Biochemist: The target is a helix-turn-helix transcriptional regulator: MPIIVDIDVMLAKRKMPVGVLAEKVGITPANLAVLKNGRAKAVRFTTLEALCEVLECQPGDLLRWESADRSHTATPSAGGPHPAVPSTQPTPLES

The starting binder is a nanobody, numbered sequentially along its chain: QVQLQESGGGLVQAGGSLRLSCAASGSSGYIESIGWYRQAPGKQRELVAAIYGVRRTDYANSVKGRFTISRDNAANTVYLQMNSLKPEDTAVYYCNVVIDDFDGDEYDYWGQGTQVTVSS

Co-folded model of the target and the binder:
């Protein structure tokens, strides 16, 4: 089950070209693509710190986990065993 | 693999200036830190100046106000401008780079060193 790196979401929110992020962080565009495209095996906290500083965000804005088999999931409020929209608060951490 | 090319060392009179350069090539991943250490005969290697992350700098107390570290991210090059040099600055100066290569390990690279000699 993959961890997803949402750098592209933050680039869009900041209206920042990927080349500008690469320059400000001090990484080549090719190496930044390794992170953006989910090919990294790991990332160090110092690298996350640099990304957060330049993109003005939190680590949770850059990283999310998706559980398996969400291809036909209804809206959260449609019912089933998953958390609903705001009327039901899921456990703080779902693993 | 990362290769480090150092330049700019040499002999200078006290009060003079030198500019050291270190160009990193073959880099893959993110440079977590880049900077300069020095080692005088009979002494331990010590930090001179470094850049950590995007812009945080650190200097040894003995060089503050005289030395300036700067970085050109497009060229993957760090510079150490050394002004008001003193005989006690005489040492071999080493470039150091620490890289996150996105594989769970940290990689630590050192240059071969460049001699700086300050005559009185």
């Amino acid at each position: 089950m993959p961890i997803i790196v949402d750098i592209d979401v933050m680039l869009a929110k900041r209206k920042m070209p990927v080349g500008v992020l690469a320059e400000k962080v001090g990484i080549t565009p090719a190496n930044l693509a390794v992170l953006k495209n989910g090919r990294a095996k790991a990332v160090r906290f110092t690298t996350l710190e640099a990304l957060c500083e330049v993109l003005e965000c939190q680590p949770g804005d850059l990283l999310r986990w998706e559980s398996a088999d969400r291809s036909h999931t209804a809206t959260p409020s449609a019912g089933g065993p998953h958390p609903a929209v705001p009327s039901t608060q899921p456990t703080p951490l779902e693993s | 693999q990362v290769q480090l090319q150092e330049s700019g060392g040499g002999l200078v009179q006290a009060g003079g200036s030198l500019r050291l350069s270190c160009a990193a090539s073959g880099s893959s991943g993110y440079i977590e830190s880049i900077g300069w250490y020095r080692q005088a005969p009979g002494k331990q290697r010590e930090l001179v100046a470094a850049i950590y992350g995007v812009r945080r700098t650190d200097y040894a107390n003995s060089v503050k106000g005289r030395f300036t570290i700067s970085r050109d991210n497009a060229a993957n090059t760090v510079y150490l401008q050394m002004n008001s040099l003193k005989p006690e600055d005489t040492a071999v100066y080493y470039c150091n780079v620490v890289i996150d290569d996105f594989d769970g390990d940290e990689y630590d690279y050192w240059g071969q060193g460049t001699q700086v000699t300050v005559s009185s």

Structural biologist: Every structure and effect on binding here is a computed prediction, not a measurement.

Biochemist: Would changing the binder's Y to V at position 30 and D to W at position 105 disrupt binding?

Structural biologist: Yes, predicted binding is badly disrupted. In the parent, Y30 in CDR1 rests against the target's V25, T47 and A50, while D105 in CDR3 has no lasting contact. Valine may be too short to replace the ring, but the mutant has no reliable pose to check.

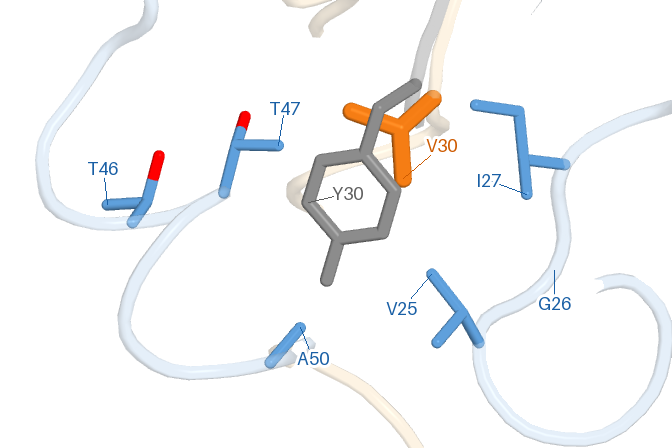
Y to V at position 30, overlaid on the parent's pose near target V25, T47 and A50, with the old side chain gray, the new orange and target residues blue. Only one of the repeated predictions is pictured each time, with dashes for its possible hydrogen bonds; the discussion ignores those that don't recur across predictions.

Biochemist: Do Y to F at position 30 and R to L at position 56 make the association less stable?

Structural biologist: Yes, much less stable in the model, with no dependable pose. Phenylalanine drops Y30's hydroxyl, and leucine removes a CDR2 positive charge that grazes the target's E49. Either could matter.

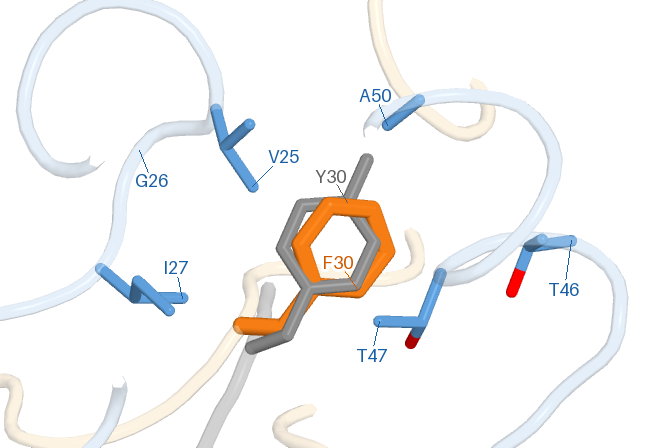
Y to F at position 30, near target V25, T47 and A50.

Biochemist: Suppose S to D at position 28 and V to L at position 54 were present. Would this be a poorer binder?

Structural biologist: Yes, a poorer one is predicted, and its placement is uncertain. The parent's S28 only brushes target N31, while its V54 sits against target A50, E53 and V54. Leucine might crowd that helix.

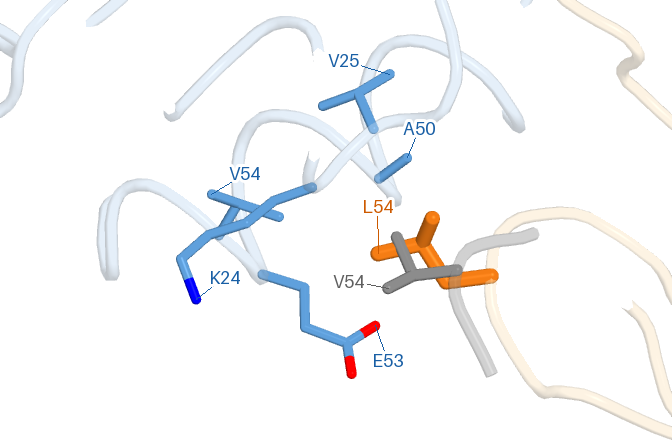
V to L at position 54, near target A50, E53 and V54.

Biochemist: With T to K at position 57 and D to Y at position 105, would the binder lose grip?

Structural biologist: Yes, its predicted grip loosens greatly, leaving no trustworthy pose. Neither original residue touches the target consistently, so the contacts don't explain this.

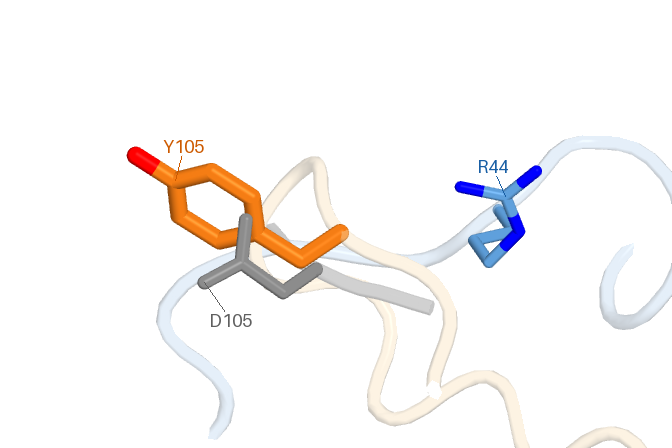
D to Y at position 105, overlaid on the parent's pose near target R44.

Biochemist: Are G to T at position 29 and E to I at position 32 a gain, a loss or neutral?

Structural biologist: A predicted loss, with the pose unresolved. The parent's G29 skims target I27 and N31, and its E32 forms a salt bridge with target R44 and a hydrogen bond to T46. Isoleucine can make neither bond, and replacing glycine may also strain CDR1.

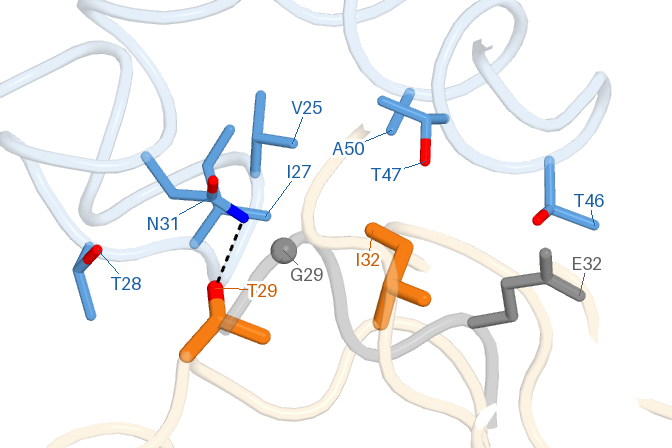
E to I at position 32 and G to T at position 29, near target I27, N31, T46 and T47.

Biochemist: Would D to Q at position 100 and F to V at position 102 disrupt binding?

Structural biologist: Yes, severely, and the model finds no convincing pose. In the parent's CDR3, D100 hydrogen-bonds to target T47 and the R44 backbone. F102 nestles among target I27, N31, V34, L35 and A40, with backbone hydrogen bonds to K41 and A42. Valine probably underfills that largely hydrophobic pocket, though losing aspartate could hurt too.

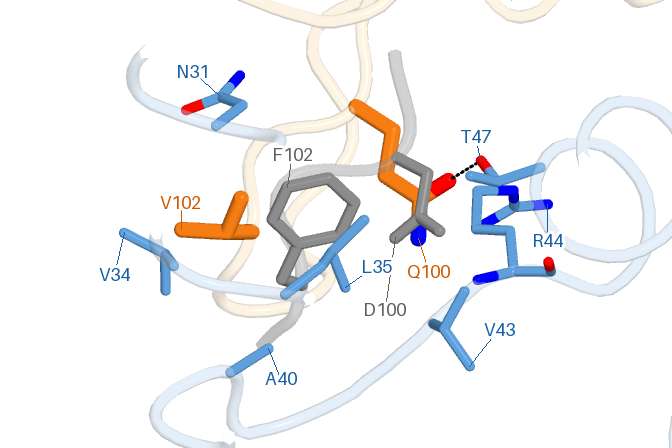
F to V at position 102 and D to Q at position 100, near target V34, L35, R44 and T47.

Biochemist: Do E to D at position 32 and R to S at position 55 make the association less stable?

Structural biologist: No, it is predicted to become more stable, so this mutant becomes the parent. The shorter D32 keeps the salt bridge to target R44 and hydrogen-bonds to T47 instead of T46. S55 replaces a salt bridge to target E53 with a hydrogen bond.

Elsewhere, the binder's Y30 leaves target A50 but gains G26 and a hydrogen bond to the V25 backbone, and its R56 settles against E49. Shorter side chains may allow a snugger fit, though neither change can be credited alone.

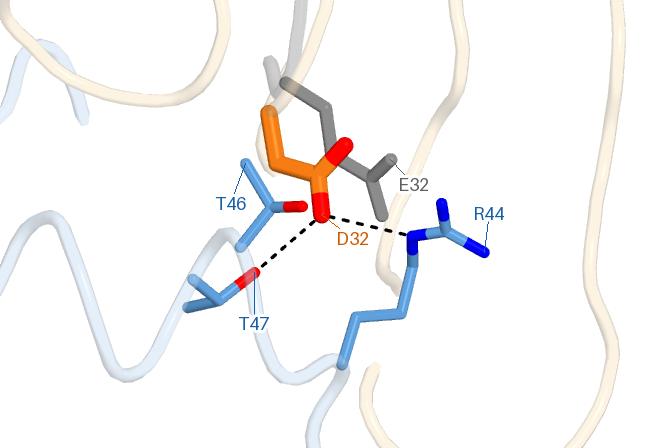
E to D at position 32, near target R44, T46 and T47.

Biochemist: Suppose Y to W at position 52 and R to Y at position 56 were present. Would this be a poorer binder?

Structural biologist: Yes, far poorer by prediction, with no settled pose. The parent's R56 now forms a salt bridge with target E49, which tyrosine cannot. Its Y52 only grazes target T46 and E49, but tryptophan may be too bulky there.

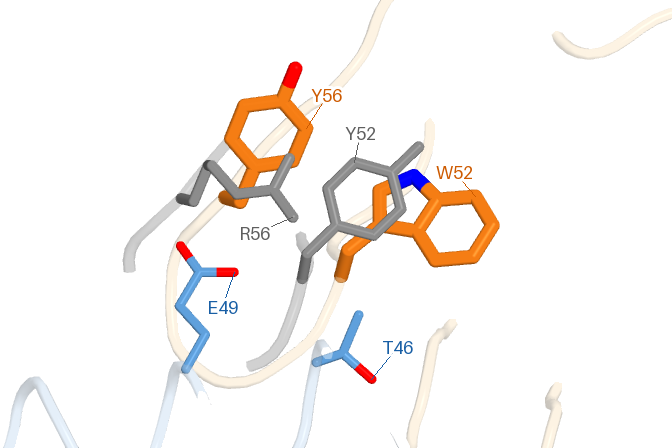
Y to W at position 52 and R to Y at position 56, near target T46 and E49.

Biochemist: With V to I at position 54 and G to L at position 104, would it lose grip?

Structural biologist: Yes, the modelled grip loosens sharply. I54 keeps target A50 but trades E53 for V25, and L104 leans on K41 where glycine brushed A42. New hydrogen bonds appear, but the binder loses those from G29 to N31 and Y30 to V25, plus E106's salt bridge to R44. The added bulk may shift the loops.

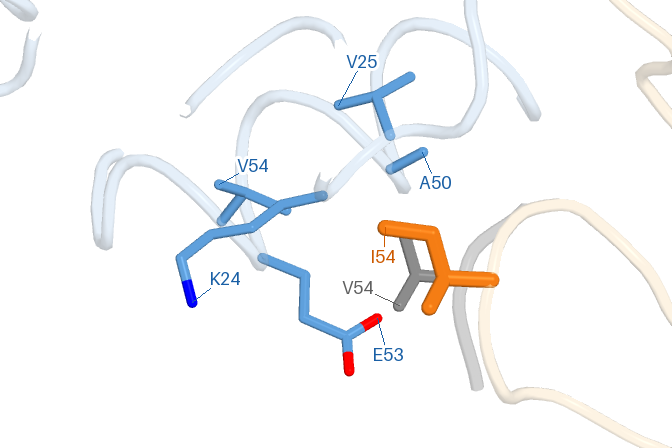
V to I at position 54, near target V25, A50 and E53.

Biochemist: How would you label D to E at position 32 with D to Y at position 105?

Structural biologist: A large predicted loss, without a reliable pose. The longer acid might fit less well against target R44 and T47. But glutamate served in the starting binder, and Y105 was in an earlier losing mutant, so the tyrosine is also suspect.

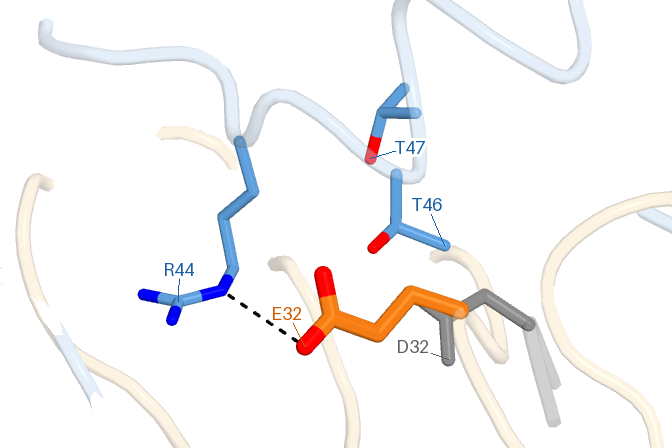
D to E at position 32, near target R44, T46 and T47.

Biochemist: Would Y to F at position 30 and Y to L at position 52 disrupt binding?

Structural biologist: Yes, predicted binding suffers heavily, and the placement is unclear. F30 lacks the hydroxyl that presumably bonds to the target's V25 backbone, while L52 removes a ring lying lightly against T46 and E49.

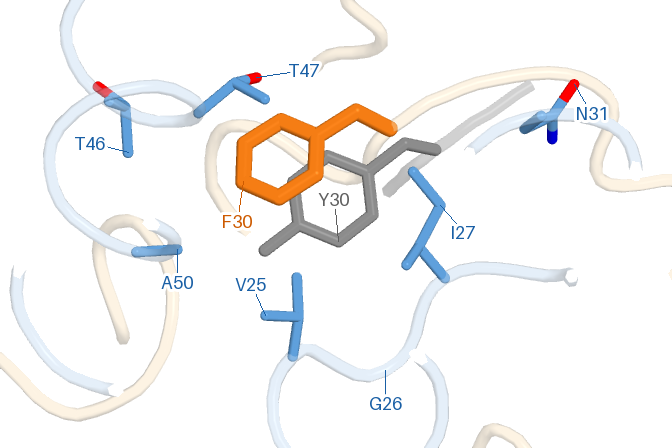
Y to F at position 30, overlaid on the parent's pose near target V25, G26 and I27.

Biochemist: Do Y to F at position 30 and I to V at position 99 make the association less stable?

Structural biologist: Yes, far less stable in the prediction. F30 still lies against target V25, I27 and T47 and adds A50, but loses G26 and the V25 hydrogen bond. V99 gives up a faint contact with target R44. Three losing mutants share F30, suggesting the hydroxyl matters, though each has a second change.

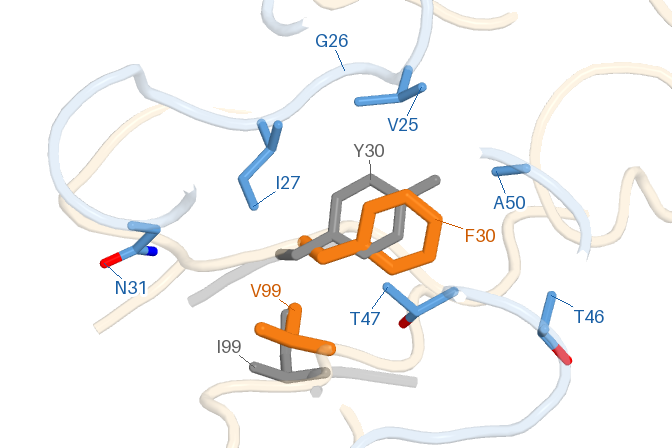
Y to F at position 30 and I to V at position 99, with target V25, G26, I27 and T47.

Biochemist: Suppose V to K at position 98 and D to N at position 105 were present. Would this be a poorer binder?

Structural biologist: No, a better one is predicted, and both changes carry forward. K98 touches target R44 less than valine did, position 105 still has no lasting contact, and F102 loses target V43. The contacts don't account for the gain.

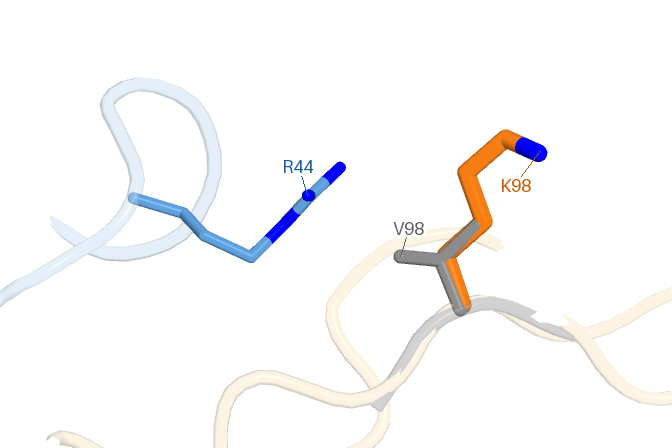
V to K at position 98, near target R44.

Biochemist: With Y to W at position 30 and V to Y at position 54, would it lose grip?

Structural biologist: Yes, its computed grip is much looser. W30 reaches target L51 but loses G26 and the V25 hydrogen bond, while Y54 spreads onto target K24 and V54. The binder's D32 no longer rests against R44. The larger rings seem to add contacts at the expense of the existing fit.

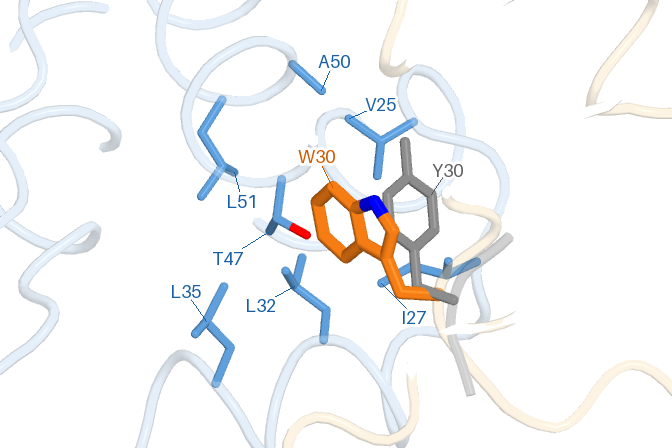
Y to W at position 30, near target V25, I27, T47 and L51.

Biochemist: Are Y to L at position 30 and S to R at position 55 a gain, a loss or neutral?

Structural biologist: A large predicted loss, with no dependable pose. Leucine lacks the ring and hydroxyl that Y30 presents to target V25. Arginine could pair with target E53 again, but may fit less well than serine.

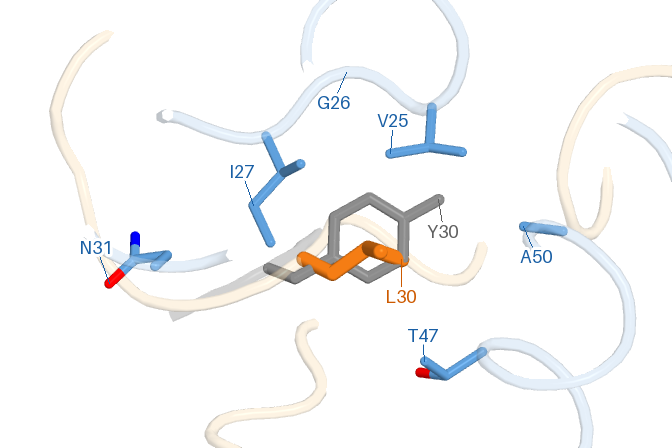
Y to L at position 30, near target V25, G26 and I27.

Biochemist: Would V to W at position 54 and R to H at position 56 disrupt binding?

Structural biologist: Yes, strongly in the model, and the pose is uncertain. Tryptophan may overcrowd valine's spot against target A50 and E53. Histidine, shorter and mostly neutral, is unlikely to keep the salt bridge to E49.

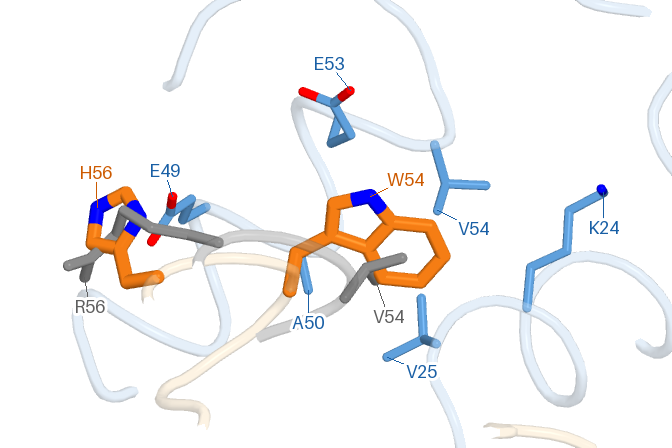
V to W at position 54 and R to H at position 56, near target E49, A50 and E53.

Biochemist: Do S to T at position 33 and D to E at position 58 make the association less stable?

Structural biologist: No, predicted stability improves, and both changes stay. Like serine, T33 only brushes target R44 and T46, and position 58 has no lasting contact either way, so the contacts leave this unexplained.

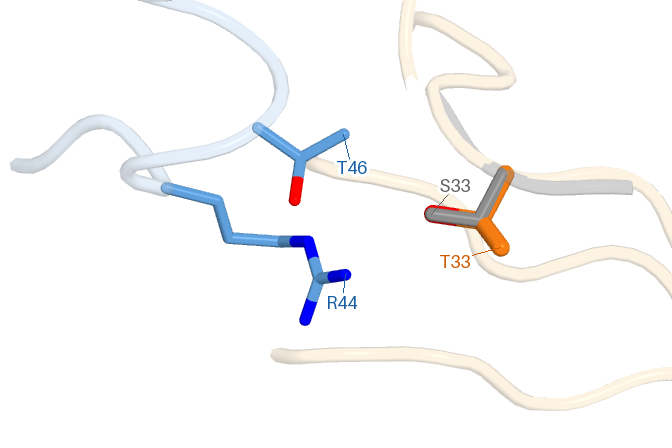
S to T at position 33, near target R44 and T46.

Biochemist: Which design is best overall?

Structural biologist: That last mutant, which carries D32, T33, S55, E58, K98 and N105. It is predicted to bind far better than the start, with a confidently modelled interface: QVQLQESGGGLVQAGGSLRLSCAASGSSGYIDTIGWYRQAPGKQRELVAAIYGVSRTEYANSVKGRFTISRDNAANTVYLQMNSLKPEDTAVYYCNVKIDDFDGNEYDYWGQGTQVTVSS

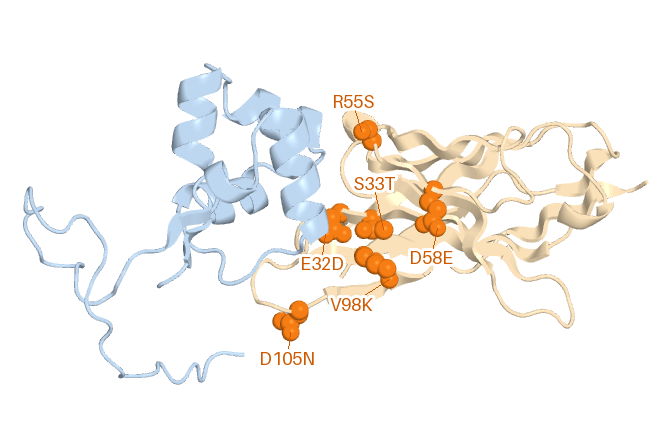
The final complex, with the target pale blue, the binder pale orange and side chains that differ from the start as orange spheres.

Biochemist: What does this target want from a binder?

Structural biologist: The predictions favor two aromatic anchors: F102 in the target's pocket around I27, V34 and L35, and Y30 hydrogen-bonded to its V25 backbone. They favor acids around target R44 and T47, supplied by D32, D100 and E106. Along the target's E49 to E53 stretch, they favor a compact valine at binder position 54, serine at 55 and a positive arginine at 56. The binder's G29 and framework N73 add hydrogen bonds to target N31 and the E23 and K24 backbone.

They disfavor replacing Y30, enlarging position 54, removing the charge at 32 or 56, altering the D100 and F102 pair, and putting aromatics at 105. Every mutant carries two changes, so these preferences are inferences rather than isolated effects.